Researcher: The target is an SDR family oxidoreductase from Pseudomonadota.

Target sequence: MTSPSEAGATLTGQCAIVTGASGSLGYAAARRLAQAGATVVLADIAGQNEAAEKLAQLGLTVCPHEVDVTDERSIQHLIESVMEKFGRIDILVNSAAIASLLKPAPFEAISAEQWHRLYDVNVVGLARMSAAVSPHMRKAKSGRIINLTSGVAYKAPPGIMHYVATKGAVISVTRSLASELAPDNILVNAVSPGFTPPDEGVLPPELVERFSAIAIANRLIKRHAEPADVANVIHFLASADAAFVTGQVIVADGGSVFN

Starting binder: MLDALFNEAKNAKTKRERRLVQKKLNALYEFFIGSRANIYQKRERNPGKLSEAEEKELEDLDKILAEMLEEMQEIQAELQ

In silico complex, binder last:
């Protein structure tokens, strides 16, 4: 005699941290986990207050917190605040990432400094967050870490080799975290999102339609992707239904690439 | 809309405002490199030349990226 609301509240009593939560996919993940009954900490360097306010207006249990994933003190302050307020960390979604911020260029033109900068942010930053939550998850003998990689790890477009490499490294780090954390019943997986239009009003609609049409032509499911398409997979990986899934990458891109 | 974002970047005065603009520009950058990846993905599945329209789309993307990167580099320098 389980009611629909009880069946839909799969994460009741759990606490999730979503990094990059003011970004399109991070926000959708936070919304989806909160809709499932979790208390969700929206962690970001900027925009988290506004994002949390929007979700709170929907009646969701959310809390914003500033974090710089490249700053160990900032990370420790976040974790201490979450533990003081909620006493547990069950789910970490690593959605924070920085793009190369460079004009696409031949691989010979990418400097060692550009390589190191991007690895420090996109790979080491993810590892820092995972290291910060893992003691609490180990003590509880329970936890879920969900990482975001990218379709570029599979597509390998020219001009951005260092960015492609960091997204490939996330796949390997996911496997390594899964191996090390499994003895404590902590499951670690990644999602490779498909090309998703930006939020309404960010770009002219005709520009979004132009480039979304190319993305749709490349995939098997012939519709626009929505942030919820990825967020639903993140929710599955966070849920009890994923209890035998670890070390994996789930590609949520409508069949643009196969893993 | 890009004009509005570039004007917001020009007018950002606090560290918090600059970080918010930087995040918005990062999100747009990811959209454009994803679009670029999709153009190249079609070429690899069908190993002919890009069509004239596809080459134009790549050229348009690269112009937009260049403008965004100029603004982002200025903002990044001010965040030191």
């Amino acid at each position: 005699m389980t009611s629909p609301s009880e069946a839909g509240a799969t994460l009741t009593g759990q606490c999730a941290i979503v990094t990059g939560a003011s970004g399109s996919l991070g926000y959708a993940a936070a919304r989806r986990l909160a809709q499932a009954g979790a208390t969700v900490v929206l962690a970001d360097i900027a925009g988290q207050n506004e994002a949390a306010e929007k979700l709170a207006q929907l009646g969701l249990t959310v809390c914003p917190h500033e974090v710089d994933v490249t700053d160990e003190r900032s990370i420790q302050h976040l974790i201490e605040s979450v533990m003081e307020k909620f006493g547990r960390i069950d789910i970490l979604v690593n959605s924070a990432a920085i793009a190369s911020l460079l004009k696409p260029a031949p691989f010979e033109a990418i400097s060692a400094e550009q390589w190191h900068r991007l690895y420090d942010v996109n790979v080491v930053g993810l590892a820092r967050m995972s290291a910060a939550v893992s003691p609490h998850m180990r003590k509880a003998k329970s936890g879920r870490i969900i990482n975001l990689t990218s379709g570029v790890a599979y597509k390998a477009p020219p001009g951005i080799m260092h960015y492609v490499a960091t997204k490939g490294a996330v796949i390997s780090v996911t496997r390594s975290l899964a191996s090390e954390l499994a003895p404590d019943n902590i499951l670690v997986n990644a999602v490779s999102p498909g090309f998703t239009p930006p939020d309404e009003g960010v770009l002219p609609p005709e520009l979004v339609e132009r480039f979304s049409a190319i993305a749709i032509a490349n995939r098997l499911i012939k519709r626009h992707a929505e942030p919820a398409d990825v967020a639903n997979v993140i929710h599955f990986l966070a849920s009890a239904d994923a209890a035998f899934v670890t070390g994996q990458v789930i590609v949520a891109d409508g069949g643009s690439v196969f893993n | 809309m890009l004009d509005a974002l570039f004007n917001e970047a020009k007018n950002a005065k606090t560290k918090r405002e600059r970080r918010l603009v930087q995040k918005k520009l990062n999100a747009l950058y990811e959209f454009f490199i994803g679009s670029r990846a999709n153009i190249y993905q079609k070429r690899e599945r069908n190993p002919g030349k890009l069509s004239e329209a596809e080459e134009k789309e790549l050229e348009d993307l690269d112009k937009i990226l260049a403008e965004m990167l100029e603004e982002m580099q200025e903002i990044q320098a001010e965040l030191q």

Modeller: All structures and binding outcomes here come from computational prediction, not from measurement.

Researcher: Round 1 puts M1L and K23P into the binder. What happens?

Modeller: Predicted binding is sharply reduced, so the starting design remains the parent. In it, M1 rests on the target's G201–P204 loop and K23 forms a salt bridge with target D44. The variant cannot be placed reliably. Proline removes that charge and may disrupt helix 2, though the mutations aren't tested separately.

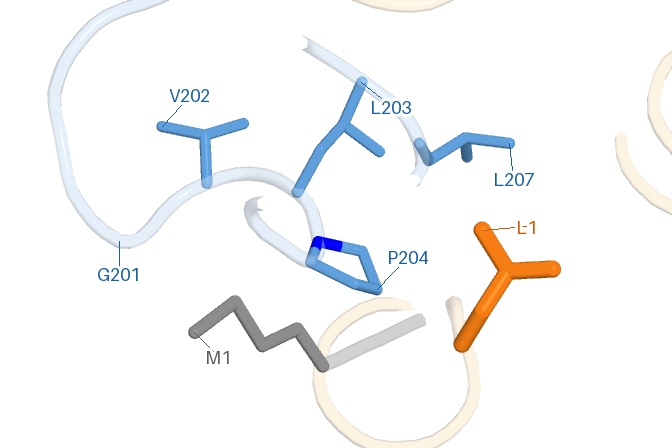
M1L overlaid on the parent's pose near target G201–P204 and L207, with the old side chain gray, the new one orange and target residues blue. Here and below, any dashes link polar atoms that lie close in one sampled model; the text follows the consensus of the predictions, so the two can differ.

Researcher: What about M1Q, R16E and K23A?

Modeller: The set is computed to be unfavorable. Q1 keeps only P204 of that target loop, while E16 and A23 give up salt bridges to target E50 and D44. Removing positive charge opposite acidic residues plausibly contributes.

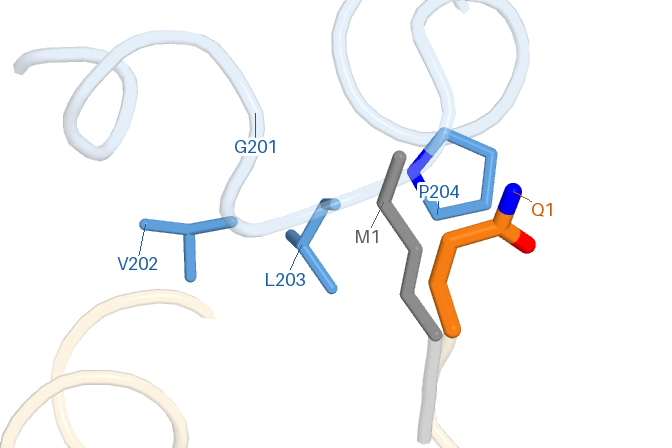
M1Q beside target G201–P204.

Researcher: Round 3 combines M1F, N38K and L61F.

Modeller: They are predicted to be very harmful, and no dependable pose emerges. In the parent, N38 hydrogen-bonds to target K155, and L61 lies against target F211. A lysine facing K155 could be repelled, but the larger rings might also fit poorly.

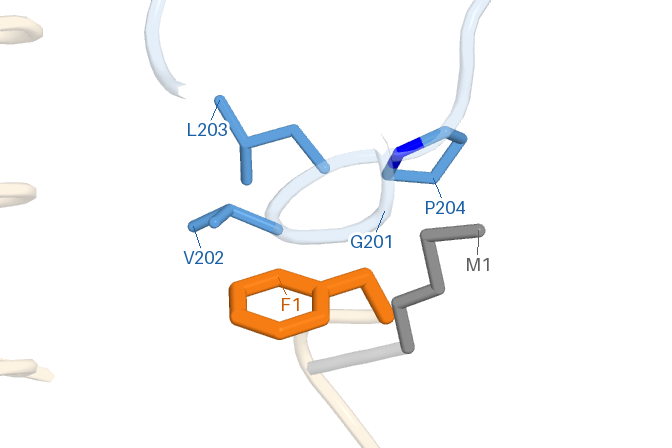
M1F overlaid on the parent's pose beside target G201–P204.

Researcher: How do R19I and A37E fare?

Modeller: Predicted binding is greatly reduced. I19 cannot keep the arginine's salt bridge to target E66. E37 still touches target P157 and reaches K155, but forms no salt bridge, and binder N38 loses its hydrogen bond to K155. An unpaired carboxylate may be costly where alanine fitted.

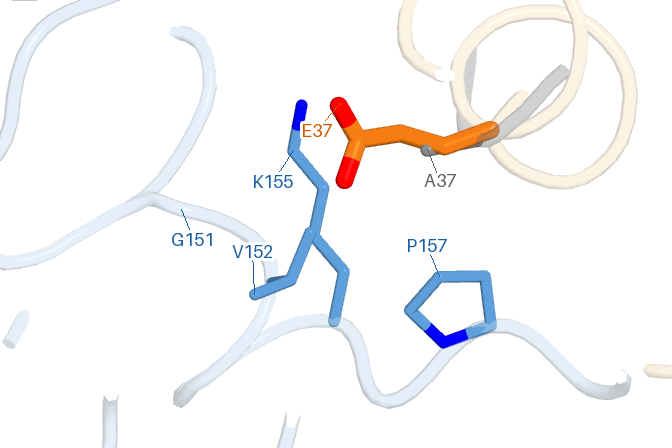
A37E near target V152, K155 and P157.

Researcher: Round 5 brings G34W, E57W and L69Y.

Modeller: Predicted binding is improved, making this the new parent. G34 only grazed target F195, whereas W34 covers G151, V152, K155 and P193–F195. In helix 3, W57 extends the glutamate's contact with target I214 to R210 and F211. Y69 stays on target L101–K103 and adds a hydrogen bond to Q114. Greater burial of nonpolar surface may help, but no single mutation can take the credit.

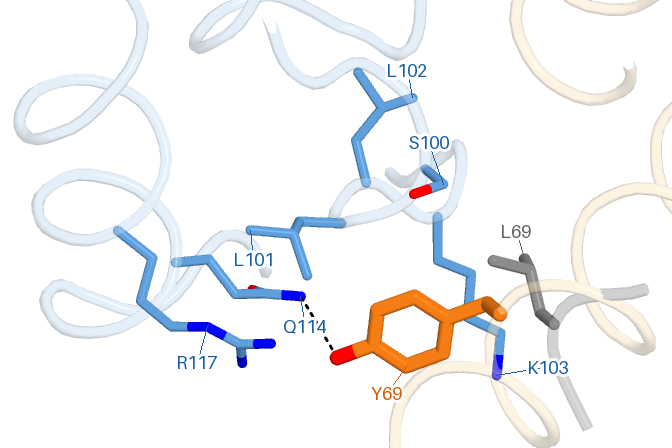
L69Y with target S100–K103, Q114 and R117.

Researcher: And Y29R alone?

Modeller: Predicted binding is essentially unchanged, and the parent stays. Arginine lies along target A99, S100 and L102 as tyrosine did, with its hydrogen bond moving from the backbone of L102 to that of A99. The ring seems dispensable.

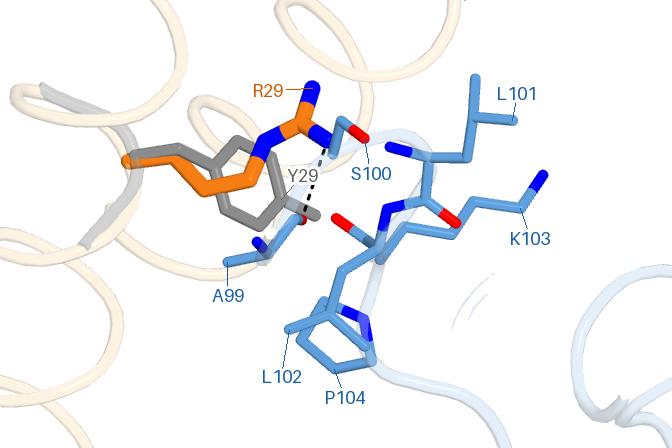
Y29R along target A99–P104.

Researcher: What does K42Y do in round 7?

Modeller: It is predicted to be helpful and is carried forward. Lysine hardly reached target N218, while tyrosine settles against I214 and A217. As the only mutation, it earns the credit, probably because its ring covers a nonpolar patch on that target helix.

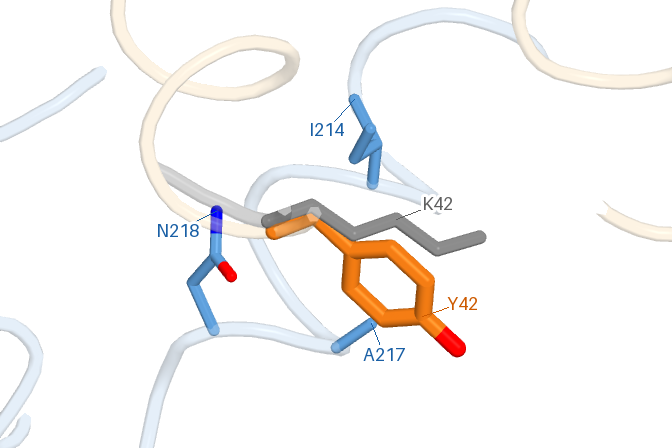
K42Y near target I214, A217 and N218.

Researcher: Next come R19H and Q41Y.

Modeller: This pair is computed to be unfavorable. The shorter H19 loses target I45 and the salt bridge to E66. Q41 hydrogen-bonded to target K155, N218 and S256, whereas Y41 merely brushes K155 and N218. Either polar loss could matter.

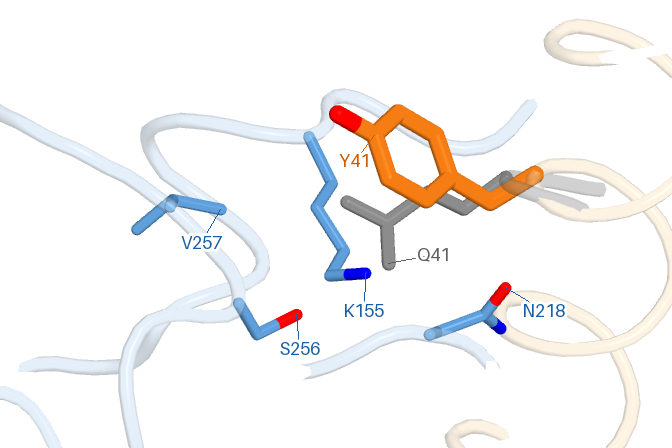
Q41Y near target K155, N218 and S256.

Researcher: Round 9 tries K23R, L28Y and L61W.

Modeller: Predicted binding is reduced. R23 preserves the salt bridge to target D44. Y28 trades target V202 for P204, and W61 trades I214 for L207. Binder N26 also loses backbone hydrogen bonds to target A97 and A99, so the added bulk may shift helix 2.

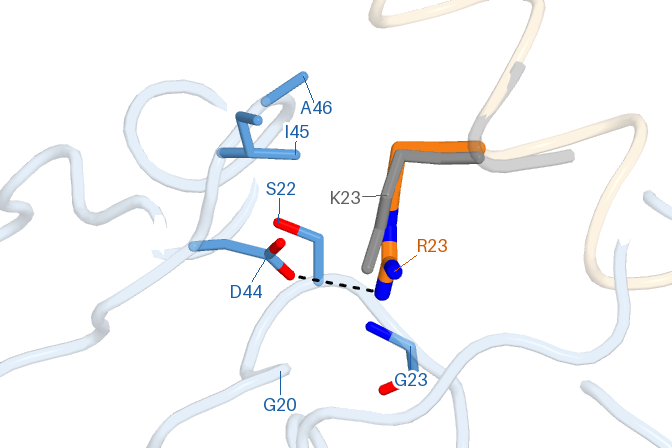
K23R near target S22, D44 and A46.

Researcher: What follows from F31L, N38Y and L65W?

Modeller: Together they are predicted to be harmful. L31 gives up target P198 and picks up L207. Y38 touches more of the target but exchanges the K155 hydrogen bond for one to the F195 backbone. W65 leaves target F211 for L102–P104. Binder R19 also switches from target E66 to E50. The new contacts apparently don't compensate for those displaced.

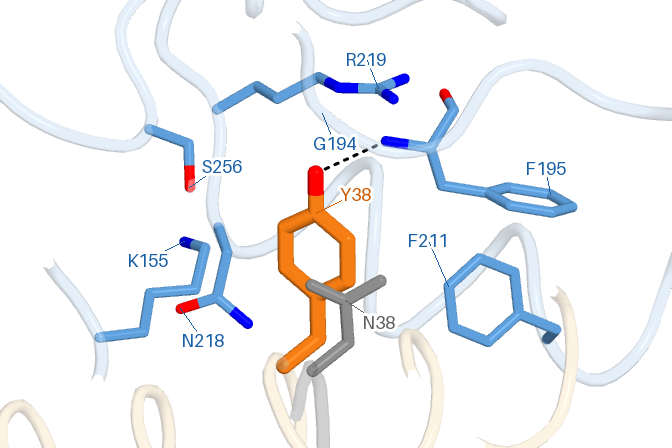
N38Y among target K155, F195, F211 and N218.

Researcher: Round 11 pairs Y29F with Y40R.

Modeller: The pair is predicted to be harmless, but brings no gain and isn't kept. F29 retains target A99 and S100 while losing L101, and R40 retains P158 while losing P157. Both positions seem tolerant.

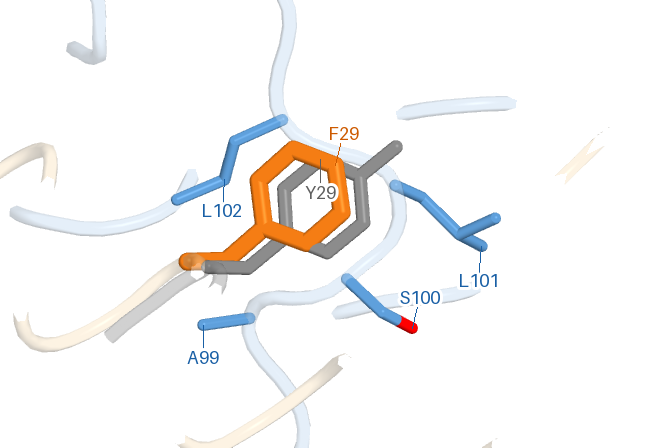
Y29F along target A99–L102.

Researcher: How about S35Y, L61F and Y69F?

Modeller: Predicted binding is reduced. Y35 spreads from target F211 onto F195 and I214, while F61 loses I214. Lacking a hydroxyl, F69 drops the hydrogen bond to the target's L102 backbone. New rings at 35 and 61 may crowd each other around F211, though neither is isolated.

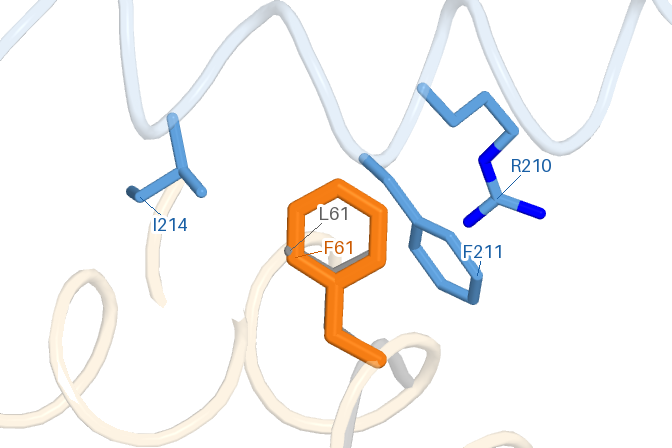
L61F against target R210, F211 and I214.

Researcher: Round 13 has L2D, Q41R and L61M.

Modeller: Predicted binding is about the same, so the parent stands. L2 scarcely met the target, leaving D2 little to lose. M61 keeps the leucine's contacts with target R210, F211 and I214. R41 loses the glutamine's hydrogen bonds and only touches target N218. Those bonds may be dispensable, or offset by a salt bridge between binder D60 and target R210.

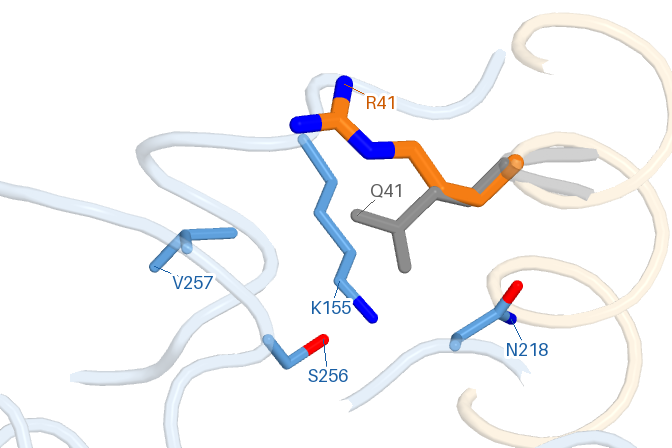
Q41R near target K155, N218 and S256.

Researcher: And E30S with L65M?

Modeller: Predicted binding is again effectively unchanged, and neither is adopted. The short serine nearly lets go of target A99, while M65 moves from target F211 to P104. Neither original contact appears essential.

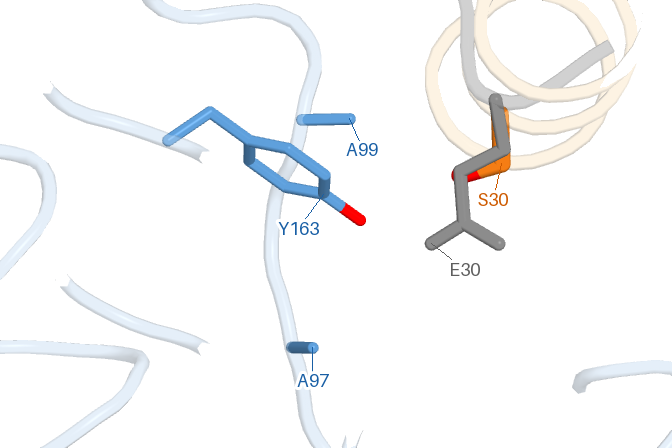
E30S near target A97, A99 and Y163.

Researcher: Round 15 is Y69Q by itself.

Modeller: It is computed to be unfavorable. Glutamine still touches target L102 and K103, and adds L101, but loses the hydrogen bond to the L102 backbone. A flexible amide probably covers this loop less well than a broad ring.

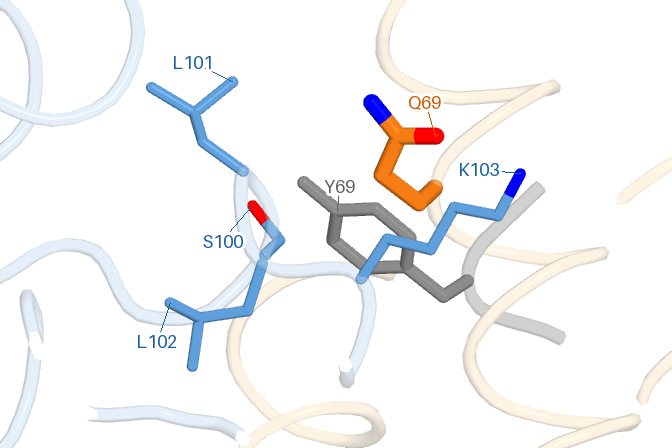
Y69Q by target S100–K103, with the old binder overlaid on the new pose.

Researcher: What about Y29R with W34T?

Modeller: Predicted binding is improved, and this becomes the parent. R29 keeps only target L101, T34 keeps only target F195, and binder Y69 now hydrogen-bonds to the K103 backbone. These shrinking contacts don't explain the gain. Y29R was neutral on an earlier parent, which hints that removing tryptophan relieves crowding, but W34T is never tested alone.

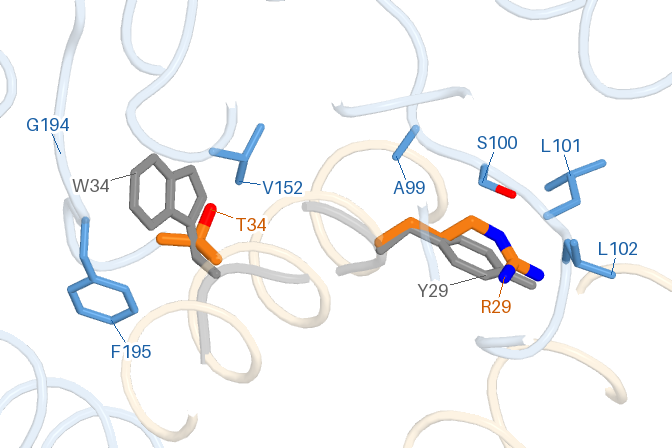
W34T and Y29R with target A99–L102, V152, G194 and F195.

Researcher: Round 17 combines R36Y and Y69F.

Modeller: They are predicted to be harmless, with no advantage over the parent. Y36 preserves the arginine's contact with target P104 and its hydrogen bond to the P158 backbone, adding packing on P157 and P158. F69 touches target K103 and P104 without a hydrogen bond. Set beside Y69Q, this suggests the ring matters more than the hydroxyl, unless Y36 masks a loss.

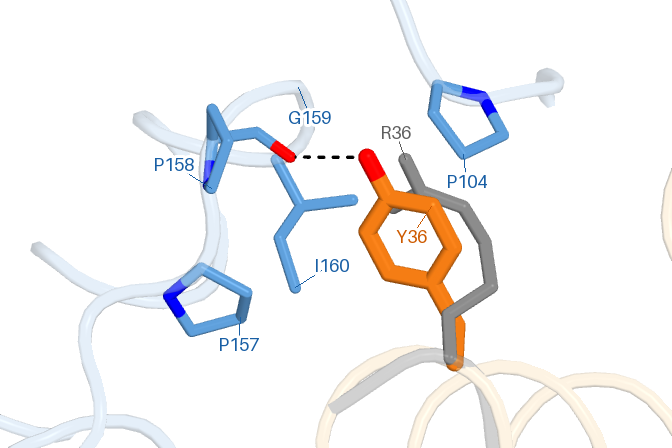
R36Y near target P104 and P157–I160.

Researcher: Which design is best overall?

Modeller: The round 16 design, carrying Y29R, G34T, K42Y, E57W and L69Y. Its predicted binding is greatly improved over the start, and its interface is modelled with confidence.

Final binder: MLDALFNEAKNAKTKRERRLVQKKLNALREFFITSRANIYQYRERNPGKLSEAEEKWLEDLDKILAEMYEEMQEIQAELQ

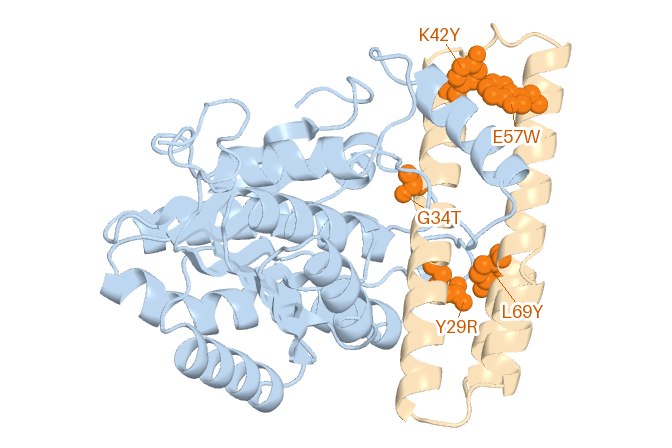
The final complex, with the target pale blue, the binder pale orange and side chains that differ from the start as orange spheres.

Researcher: So what does this target want from a binder?

Modeller: The predictions favor nonpolar coverage of the target's F195, L203 and L207–A217 surface, supplied by binder F31, Y42, W57 and L61, with methionine tolerated at 61. They also favor an aromatic residue at binder position 69, against target L102 and K103. Single mutations support the choices at 42 and 69 most directly.

Evidence from combined mutations favors positive side chains at binder 19 and 23, facing target E66 and D44, a small residue at 37, and asparagine at 38 beside target K155. Threonine looks sufficient at binder 34, while 29, 30 and 40 seem permissive.

The predictions argue against proline within helix 2, stripping those salt bridges, new charges at binder 37 or 38, and large rings at 35, 38 or 61, although each comes with other mutations. Touching more of the target does not by itself improve predicted binding.